Side-chain recognition between a minibinder and PhnG

The binder covered a surface of the phosphonate metabolism protein PhnG, from Kiloniella, formed by a β-sheet, its exposed edge and a neighbouring helix near the N-terminus. Tyrosines and aliphatic side chains lay there among several arginines. The structures and binding outcomes described here were all computed, not measured.

Target sequence: MHVNSERQHWLSVLARCTLHDLQHHWNELTKSEADLSNLPYRFLRKAETGLVMVRGRAGGDGQQFNLGEVSVTRCTVCLDSDHIGYAYIRGRDHKKAELVAVLDALLQTNRWSQKIRDTFVAPLASAQQKTRQNRKSQIATSKVDFFTMVRGEDA

Starting minibinder, 86 residues: MHDALIKGIYSVLGVKPDDPNVTVEENGDALRLVYKTPDQELDVRLKADGTARVRVRRADGSVFEETAPAKDDIDVVLQVLFVLQN

Structure prediction before any mutation:
Amino acid sequence: MHVNSERQHWLSVLARCTLHDLQHHWNELTKSEADLSNLPYRFLRKAETGLVMVRGRAGGDGQQFNLGEVSVTRCTVCLDSDHIGYAYIRGRDHKKAELVAVLDALLQTNRWSQKIRDTFVAPLASAQQKTRQNRKSQIATSKVDFFTMVRGEDA
Amino acid sequence: MHDALIKGIYSVLGVKPDDPNVTVEENGDALRLVYKTPDQELDVRLKADGTARVRVRRADGSVFEETAPAKDDIDVVLQVLFVLQN
Repeated sequence: MHVNSERQHWLSVLARCTLHDLQHHWNELTKSEADLSNLPYRFLRKAETGLVMVRGRAGGDGQQFNLGEVSVTRCTVCLDSDHIGYAYIRGRDHKKAELVAVLDALLQTNRWSQKIRDTFVAPLASAQQKTRQNRKSQIATSKVDFFTMVRGEDA
Repeated sequence: MHDALIKGIYSVLGVKPDDPNVTVEENGDALRLVYKTPDQELDVRLKADGTARVRVRRADGSVFEETAPAKDDIDVVLQVLFVLQN
């Protein structure tokens, strides 16, 4: 079980969302908050897609290293309040990266943090948790269970 | 000489500058930052040639690592964020 800071938590949740879900929640939020509809911010790093080399292994035994190139998109924004938001996501979705960066910056502000955590991050985190539980249950009932399988919970 | 980078990493981690779990070593343009708690160990290594390697080892023994050129301090902070998300 990993204990992360609040910032690490919301960044993880936002990165795992689809653009569709992020856009939906953003649209609902901006309907109720005019100041967010025209939110001023500037780019410190415009959304840019690149390839990066990653490695990893599952579990504690060190039996496997995954080596490969993955597409990532990065974005960095700065609000007028000087809060800096970061996004570094898998894939090529520039609009998602920009929205994640903006949300990261807003979550650091006193004015917006609680509302975005309650109406945006928490529901998305709950939905992600349900998906993980369903996937575990489905795997446990599959025919592959006839053979021993070792799985990392967070790999 | 890496004050802005170190500050950015602290911000993403949510730790104070004097956190006892953080060790920073600097050698010219090279930097190594290790953040170790019972639950995880983050190891950030910036080489003098601008290549950054960022690795996290978690309590279950899992490891995730990115190695990439870093254009500037923002790139390294972004690598830390990415590695922590995985």

In the starting model, binder strand 5 paired with the target's sheet edge, helix 2 lay across target Y86 and Y88, and helix 1 reached target R7 and Q8. Each mutant was made from, and compared with, the best design so far, called the reference.

Mutant 1. Q40S, in binder strand 3, left predicted affinity about the same. The glutamine had only grazed target N4 and Q8, and the shorter serine made no consistent contact, so there was apparently little to lose. The starting design remained the reference.

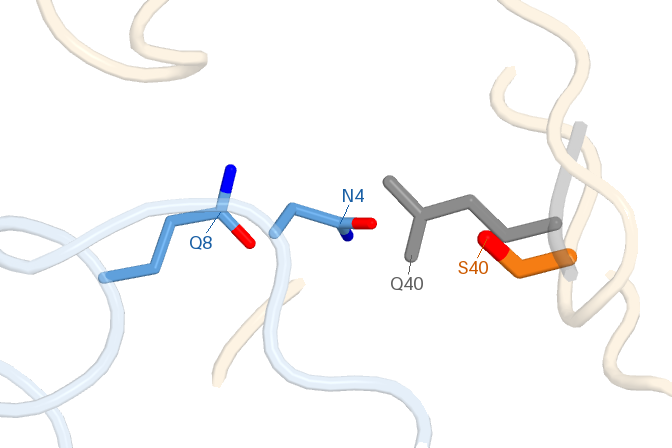
Binder mutation Q40S, with the old side chain in gray, the new one in orange, and target N4 and Q8 in blue. Dashes in these pictures mark polar contacts in a single prediction; the discussion ignores those that don't recur across predictions.

Mutant 2. With F82Y in binder helix 2, computed binding went down. Phenylalanine had rested against target V72, Y88 and R90, whereas tyrosine kept only V72 and Y88. Binder E65 also lost its packing against target R55, binder D75 its salt bridge to target R74, and binder Q85 its hydrogen bond to the target Y88 backbone. The added hydroxyl may have fitted poorly in this largely nonpolar site, and phenylalanine was retained.

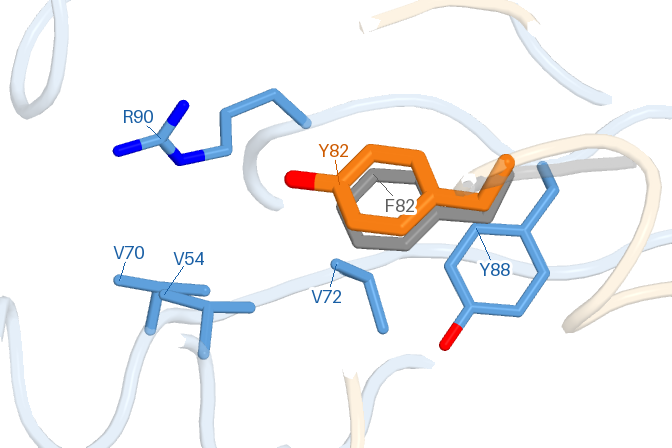
Binder mutation F82Y among target V54, V70, V72, Y88 and R90.

Mutant 3. Predicted affinity was far lower with R57P in binder strand 4 and L78F in helix 2. Binder R57 had stood near the like-charged target R57, and binder L78 had nestled against target R74, Y86 and Y88. The mutant could not be placed reliably on the target and was dropped. Proline may have disrupted the strand, or phenylalanine may have crowded the helix off the sheet.

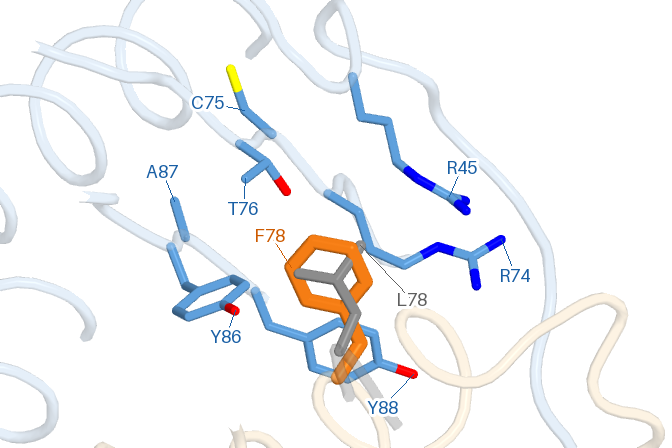
Binder mutation L78F with nearby target residues, including R74, Y86 and Y88.

Mutant 4. Y35Q, in binder strand 2, made essentially no difference to computed binding. Neither the aromatic ring nor the amide engaged the target consistently, which suggested that this position contributed little to recognition. The reference stood.

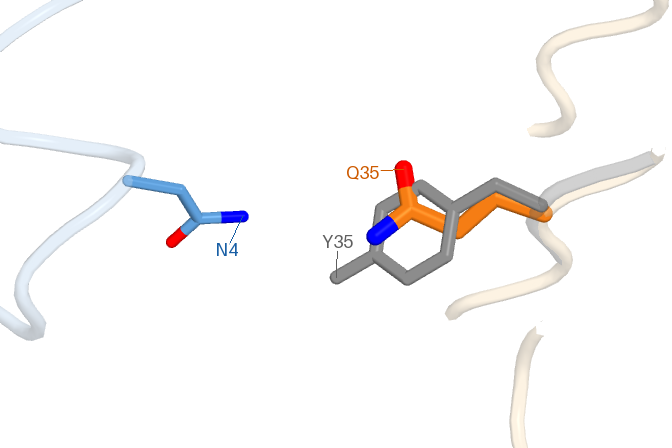
Binder mutation Y35Q, shown with target N4.

Mutant 5. S62L and E65K, both in binder strand 5, sent computed binding sharply down. Binder S62 had only brushed target R57 and G59, but binder E65 had lain against target R55 and paired with its backbone. No trustworthy bound arrangement emerged, and neither mutation was kept. Repulsion between lysine and arginine was a plausible cause, although the leucine's effect could not be separated from it.

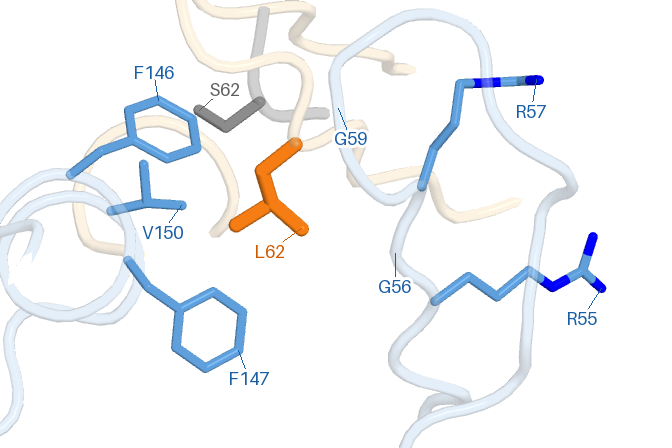
Binder mutation S62L with target residues including R55, G56, R57 and G59.

Mutant 6. The binder loop mutations D60I and D72F together gave a much lower predicted affinity. Binder D60 had shared a backbone hydrogen bond with target G60, and binder D72 a salt bridge with target R45. The mutant's placement was too uncertain to assign new contacts. Phenylalanine could not form that salt bridge, but either hydrophobic replacement might have been responsible. Both aspartates stayed.

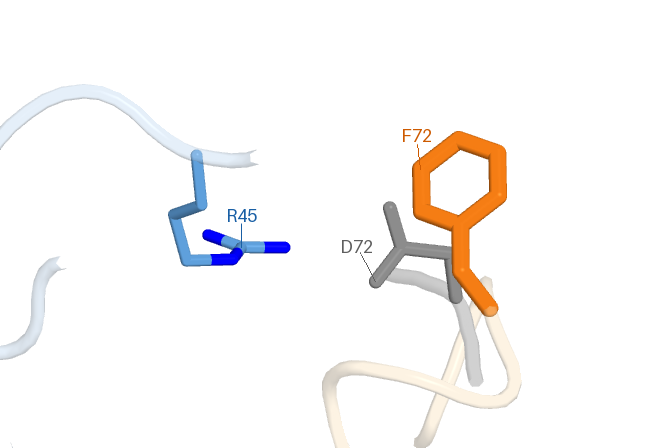
Binder mutation D72F, shown with target R45.

Mutant 7. Computed binding went up with V12I in binder helix 1 and G14Q in the following loop. Valine had packed against target Y86, while isoleucine instead made a backbone hydrogen bond to target S5. Where glycine had made no lasting contact, glutamine lay along target S5 and R7 and hydrogen-bonded to the target E6 backbone. Binder L81 and F82 also gained packing against target A87 and V54, respectively. The pair probably improved the hold on the target's N-terminal segment, and this mutant became the reference.

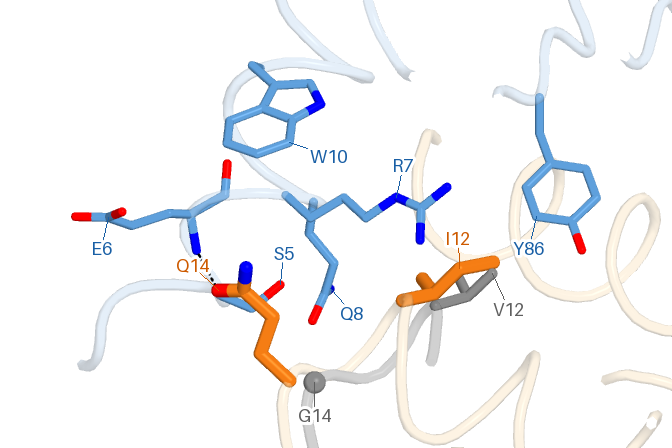
Binder mutations V12I and G14Q with target S5, E6, R7, Q8, W10 and Y86.

Mutant 8. For Q85I, near the end of binder helix 2, predicted affinity was higher. Glutamine had hydrogen-bonded to the target Y88 backbone. Isoleucine instead packed against L11 and S12 of the target helix, and its backbone bonded to target R16. Binder I12 gained contact with target Y86 and binder Q14 with the target R7 backbone, although binder D60 lost its bond to target G60. A branched nonpolar side chain seemed to suit this site better than an amide, and Q85I was carried forward.

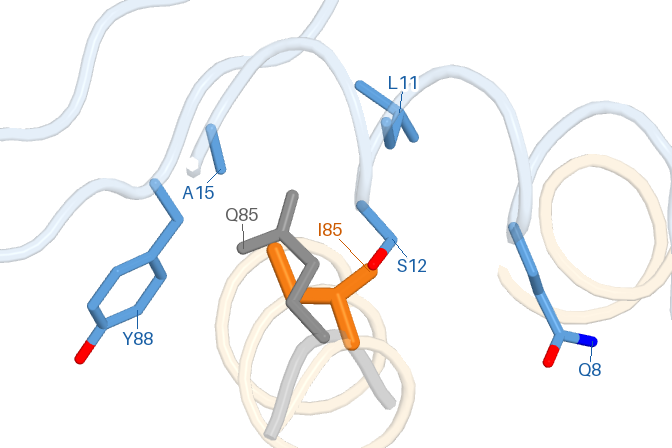
Binder mutation Q85I beside target Q8, L11, S12, A15 and Y88.

Mutant 9. When S11D in binder helix 1 was combined with L78D in helix 2, computed binding went down steeply. The serine's hydrogen bond to target R7 dwindled to a glancing contact, and binder I12 and Q14 lost contacts with target Y86 and R7, respectively. Binder D78 still lay against target R74, Y86 and Y88 and gained a salt bridge to target R45. Stripping water from a carboxylate beside aromatic rings may have cost more than that bridge returned, though neither mutation was tested alone. Both were discarded.

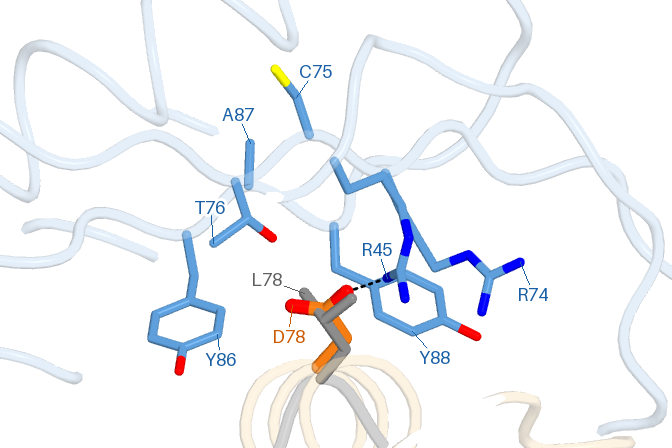
Binder mutation L78D with target residues including R45, R74, Y86 and Y88.

Mutant 10. E65P, in binder strand 5, made predicted affinity far lower. Glutamate had paired with the backbone of target R55, whereas proline met target F147 in a shifted complex. Binder V63, F64 and E66 lost their respective interactions with target R57, V54 and Y88. Proline lacks an amide hydrogen and restricts the backbone, so it probably broke the pairing along the sheet edge. The reference kept its glutamate.

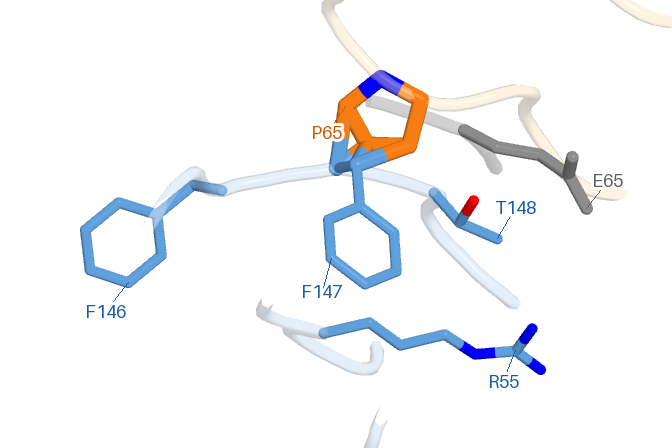
Binder mutation E65P with target R55, F146, F147 and T148.

Mutant 11. Computed binding went far down with I85A in binder helix 2. Alanine preserved the backbone hydrogen bond to target R16 but not the packing against target L11 and S12, and binder I12 lost its packing against target Y86. A methyl group appeared too small to reach the target helix, implying that size mattered here as well as nonpolar character. Isoleucine was retained.

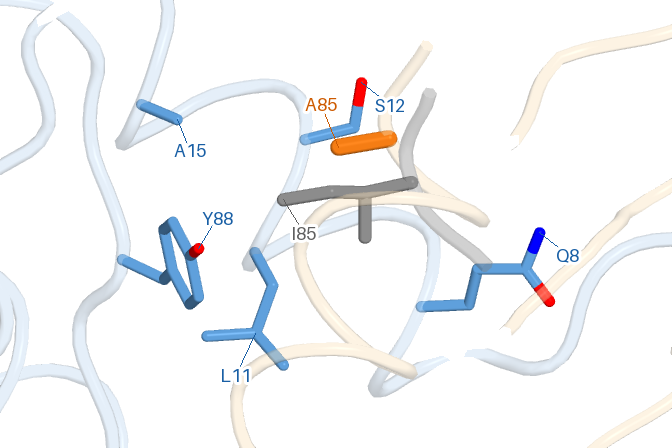
Binder mutation I85A beside target Q8, L11, S12, A15 and Y88.

Mutant 12. T67I in binder strand 5, together with L81V in helix 2, gave a higher predicted affinity. Threonine had skimmed target M53, and isoleucine only skimmed target M53 and R55. Valine kept the leucine's contact with target L11 but gave up target Y86 and Y88. New hydrogen bonds joined binder Q40, D60 and G61 to target Q8, G60 and R57, respectively. Contacts at the mutated sites did not explain the gain, although the smaller valine may have let the binder settle differently. Both mutations entered the reference.

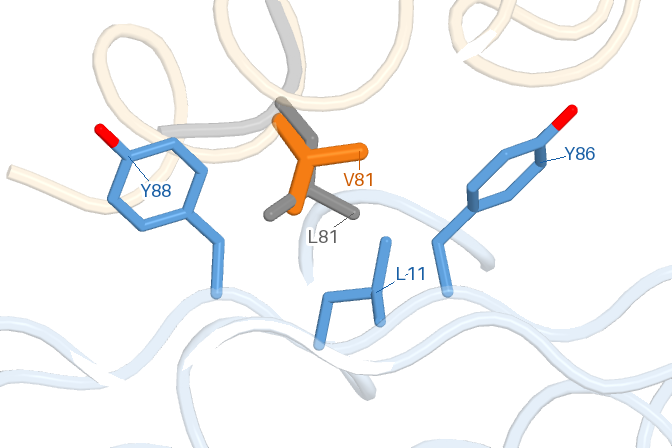
Binder mutation L81V with target L11, Y86 and Y88.

Mutant 13. With I12D in binder helix 1 and I85Q in helix 2, predicted affinity was much lower. Aspartate kept the backbone hydrogen bond to target S5 but lost the packing against target R7 and Y86. Glutamine again bonded to the target Y88 backbone, giving up target L11, S12 and R16. Loss of nonpolar contact at either site could have contributed, as mutant 8 suggested for binder position 85. The reference was unchanged.

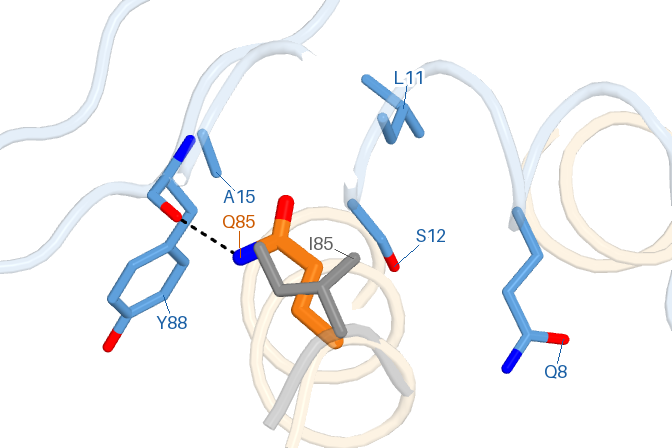
Binder mutation I85Q beside target Q8, L11, S12, A15 and Y88.

Mutant 14. Computed binding held about level after F82I in binder helix 2. Phenylalanine had touched target V54, V72 and Y88, while isoleucine reached only Y88, and binder E66 lost its packing against target V52. The contacts did not explain why this cost so little. Taken with mutant 2, the result suggested that the site tolerated a smaller hydrocarbon better than an added hydroxyl. F82I was not adopted.

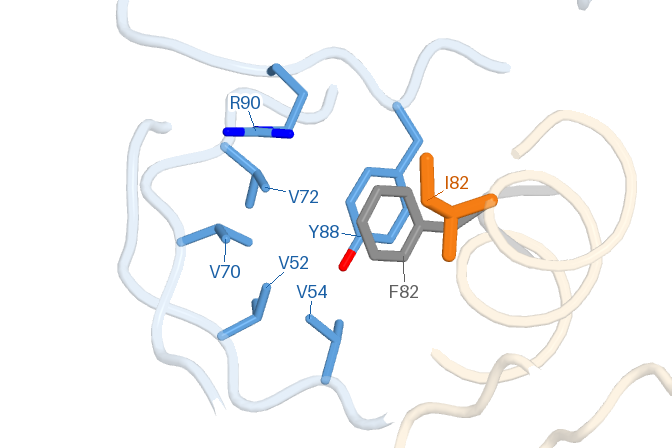
Binder mutation F82I among target V52, V54, V70, V72, Y88 and R90.

Mutant 15. I12V in binder helix 1 and R57A in strand 4 left predicted affinity roughly unchanged. Valine kept the backbone bond to target S5 and the packing against target Y86, though not R7. Alanine removed the like charge near target R57 and made no stable contact of its own. Either both mutations mattered little or their effects cancelled, and neither was carried forward.

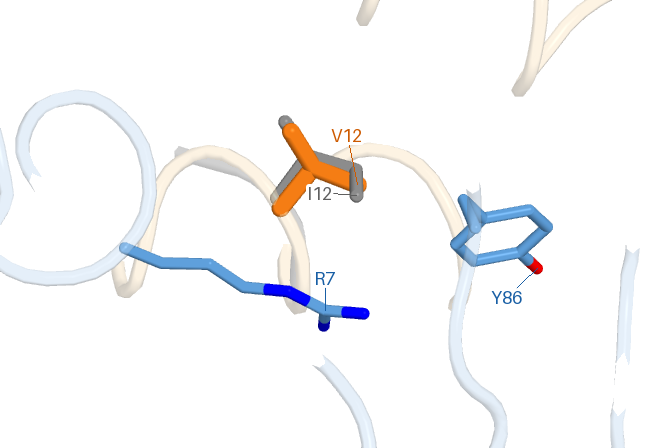
Binder mutation I12V with target R7 and Y86.

The best design was mutant 12, which carried V12I, G14Q, T67I, L81V and Q85I. Its predicted affinity was far higher than that of the starting design, and its interface was modelled with confidence.

Final sequence: MHDALIKGIYSILQVKPDDPNVTVEENGDALRLVYKTPDQELDVRLKADGTARVRVRRADGSVFEEIAPAKDDIDVVLQVVFVLIN

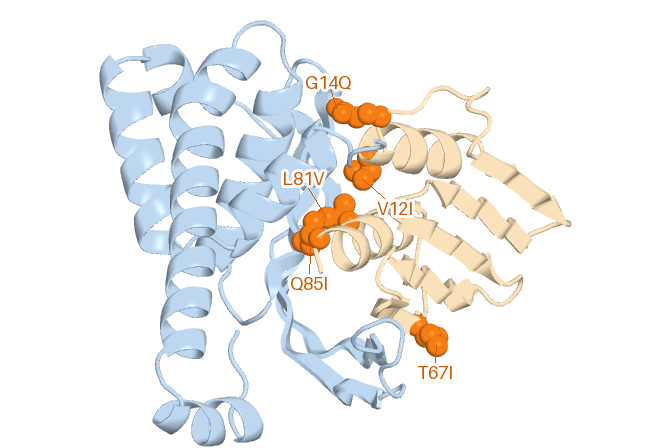
The final complex, with the target in pale blue, the binder in pale orange and the side chains that differ from the start as orange spheres.

The predictions favored a binder that extended the target's sheet and laid a nonpolar helix across it. Binder V63 and E65 supplied backbone pairing to target R57 and R55. On binder helix 2, the preferred residues were leucine at 78 against the target tyrosines, phenylalanine or isoleucine at 82 and, most clearly, isoleucine at 85 against target L11 and S12. Valine at binder position 81 was favored in combination with isoleucine at 67. Near the target's N-terminus, the models preferred a branched nonpolar residue at binder position 12 accompanied by glutamine at 14, while acidic binder residues 65, 72 and 75 complemented target R55 and R45.

The predictions argued against proline at binder position 65, tyrosine at 82, and alanine or glutamine at 85. Less directly, because the mutations came in pairs, they also disfavored aspartate at packing positions 12 and 78, lysine facing target R55, and hydrophobic replacements for the binder's loop aspartates at 60 and 72.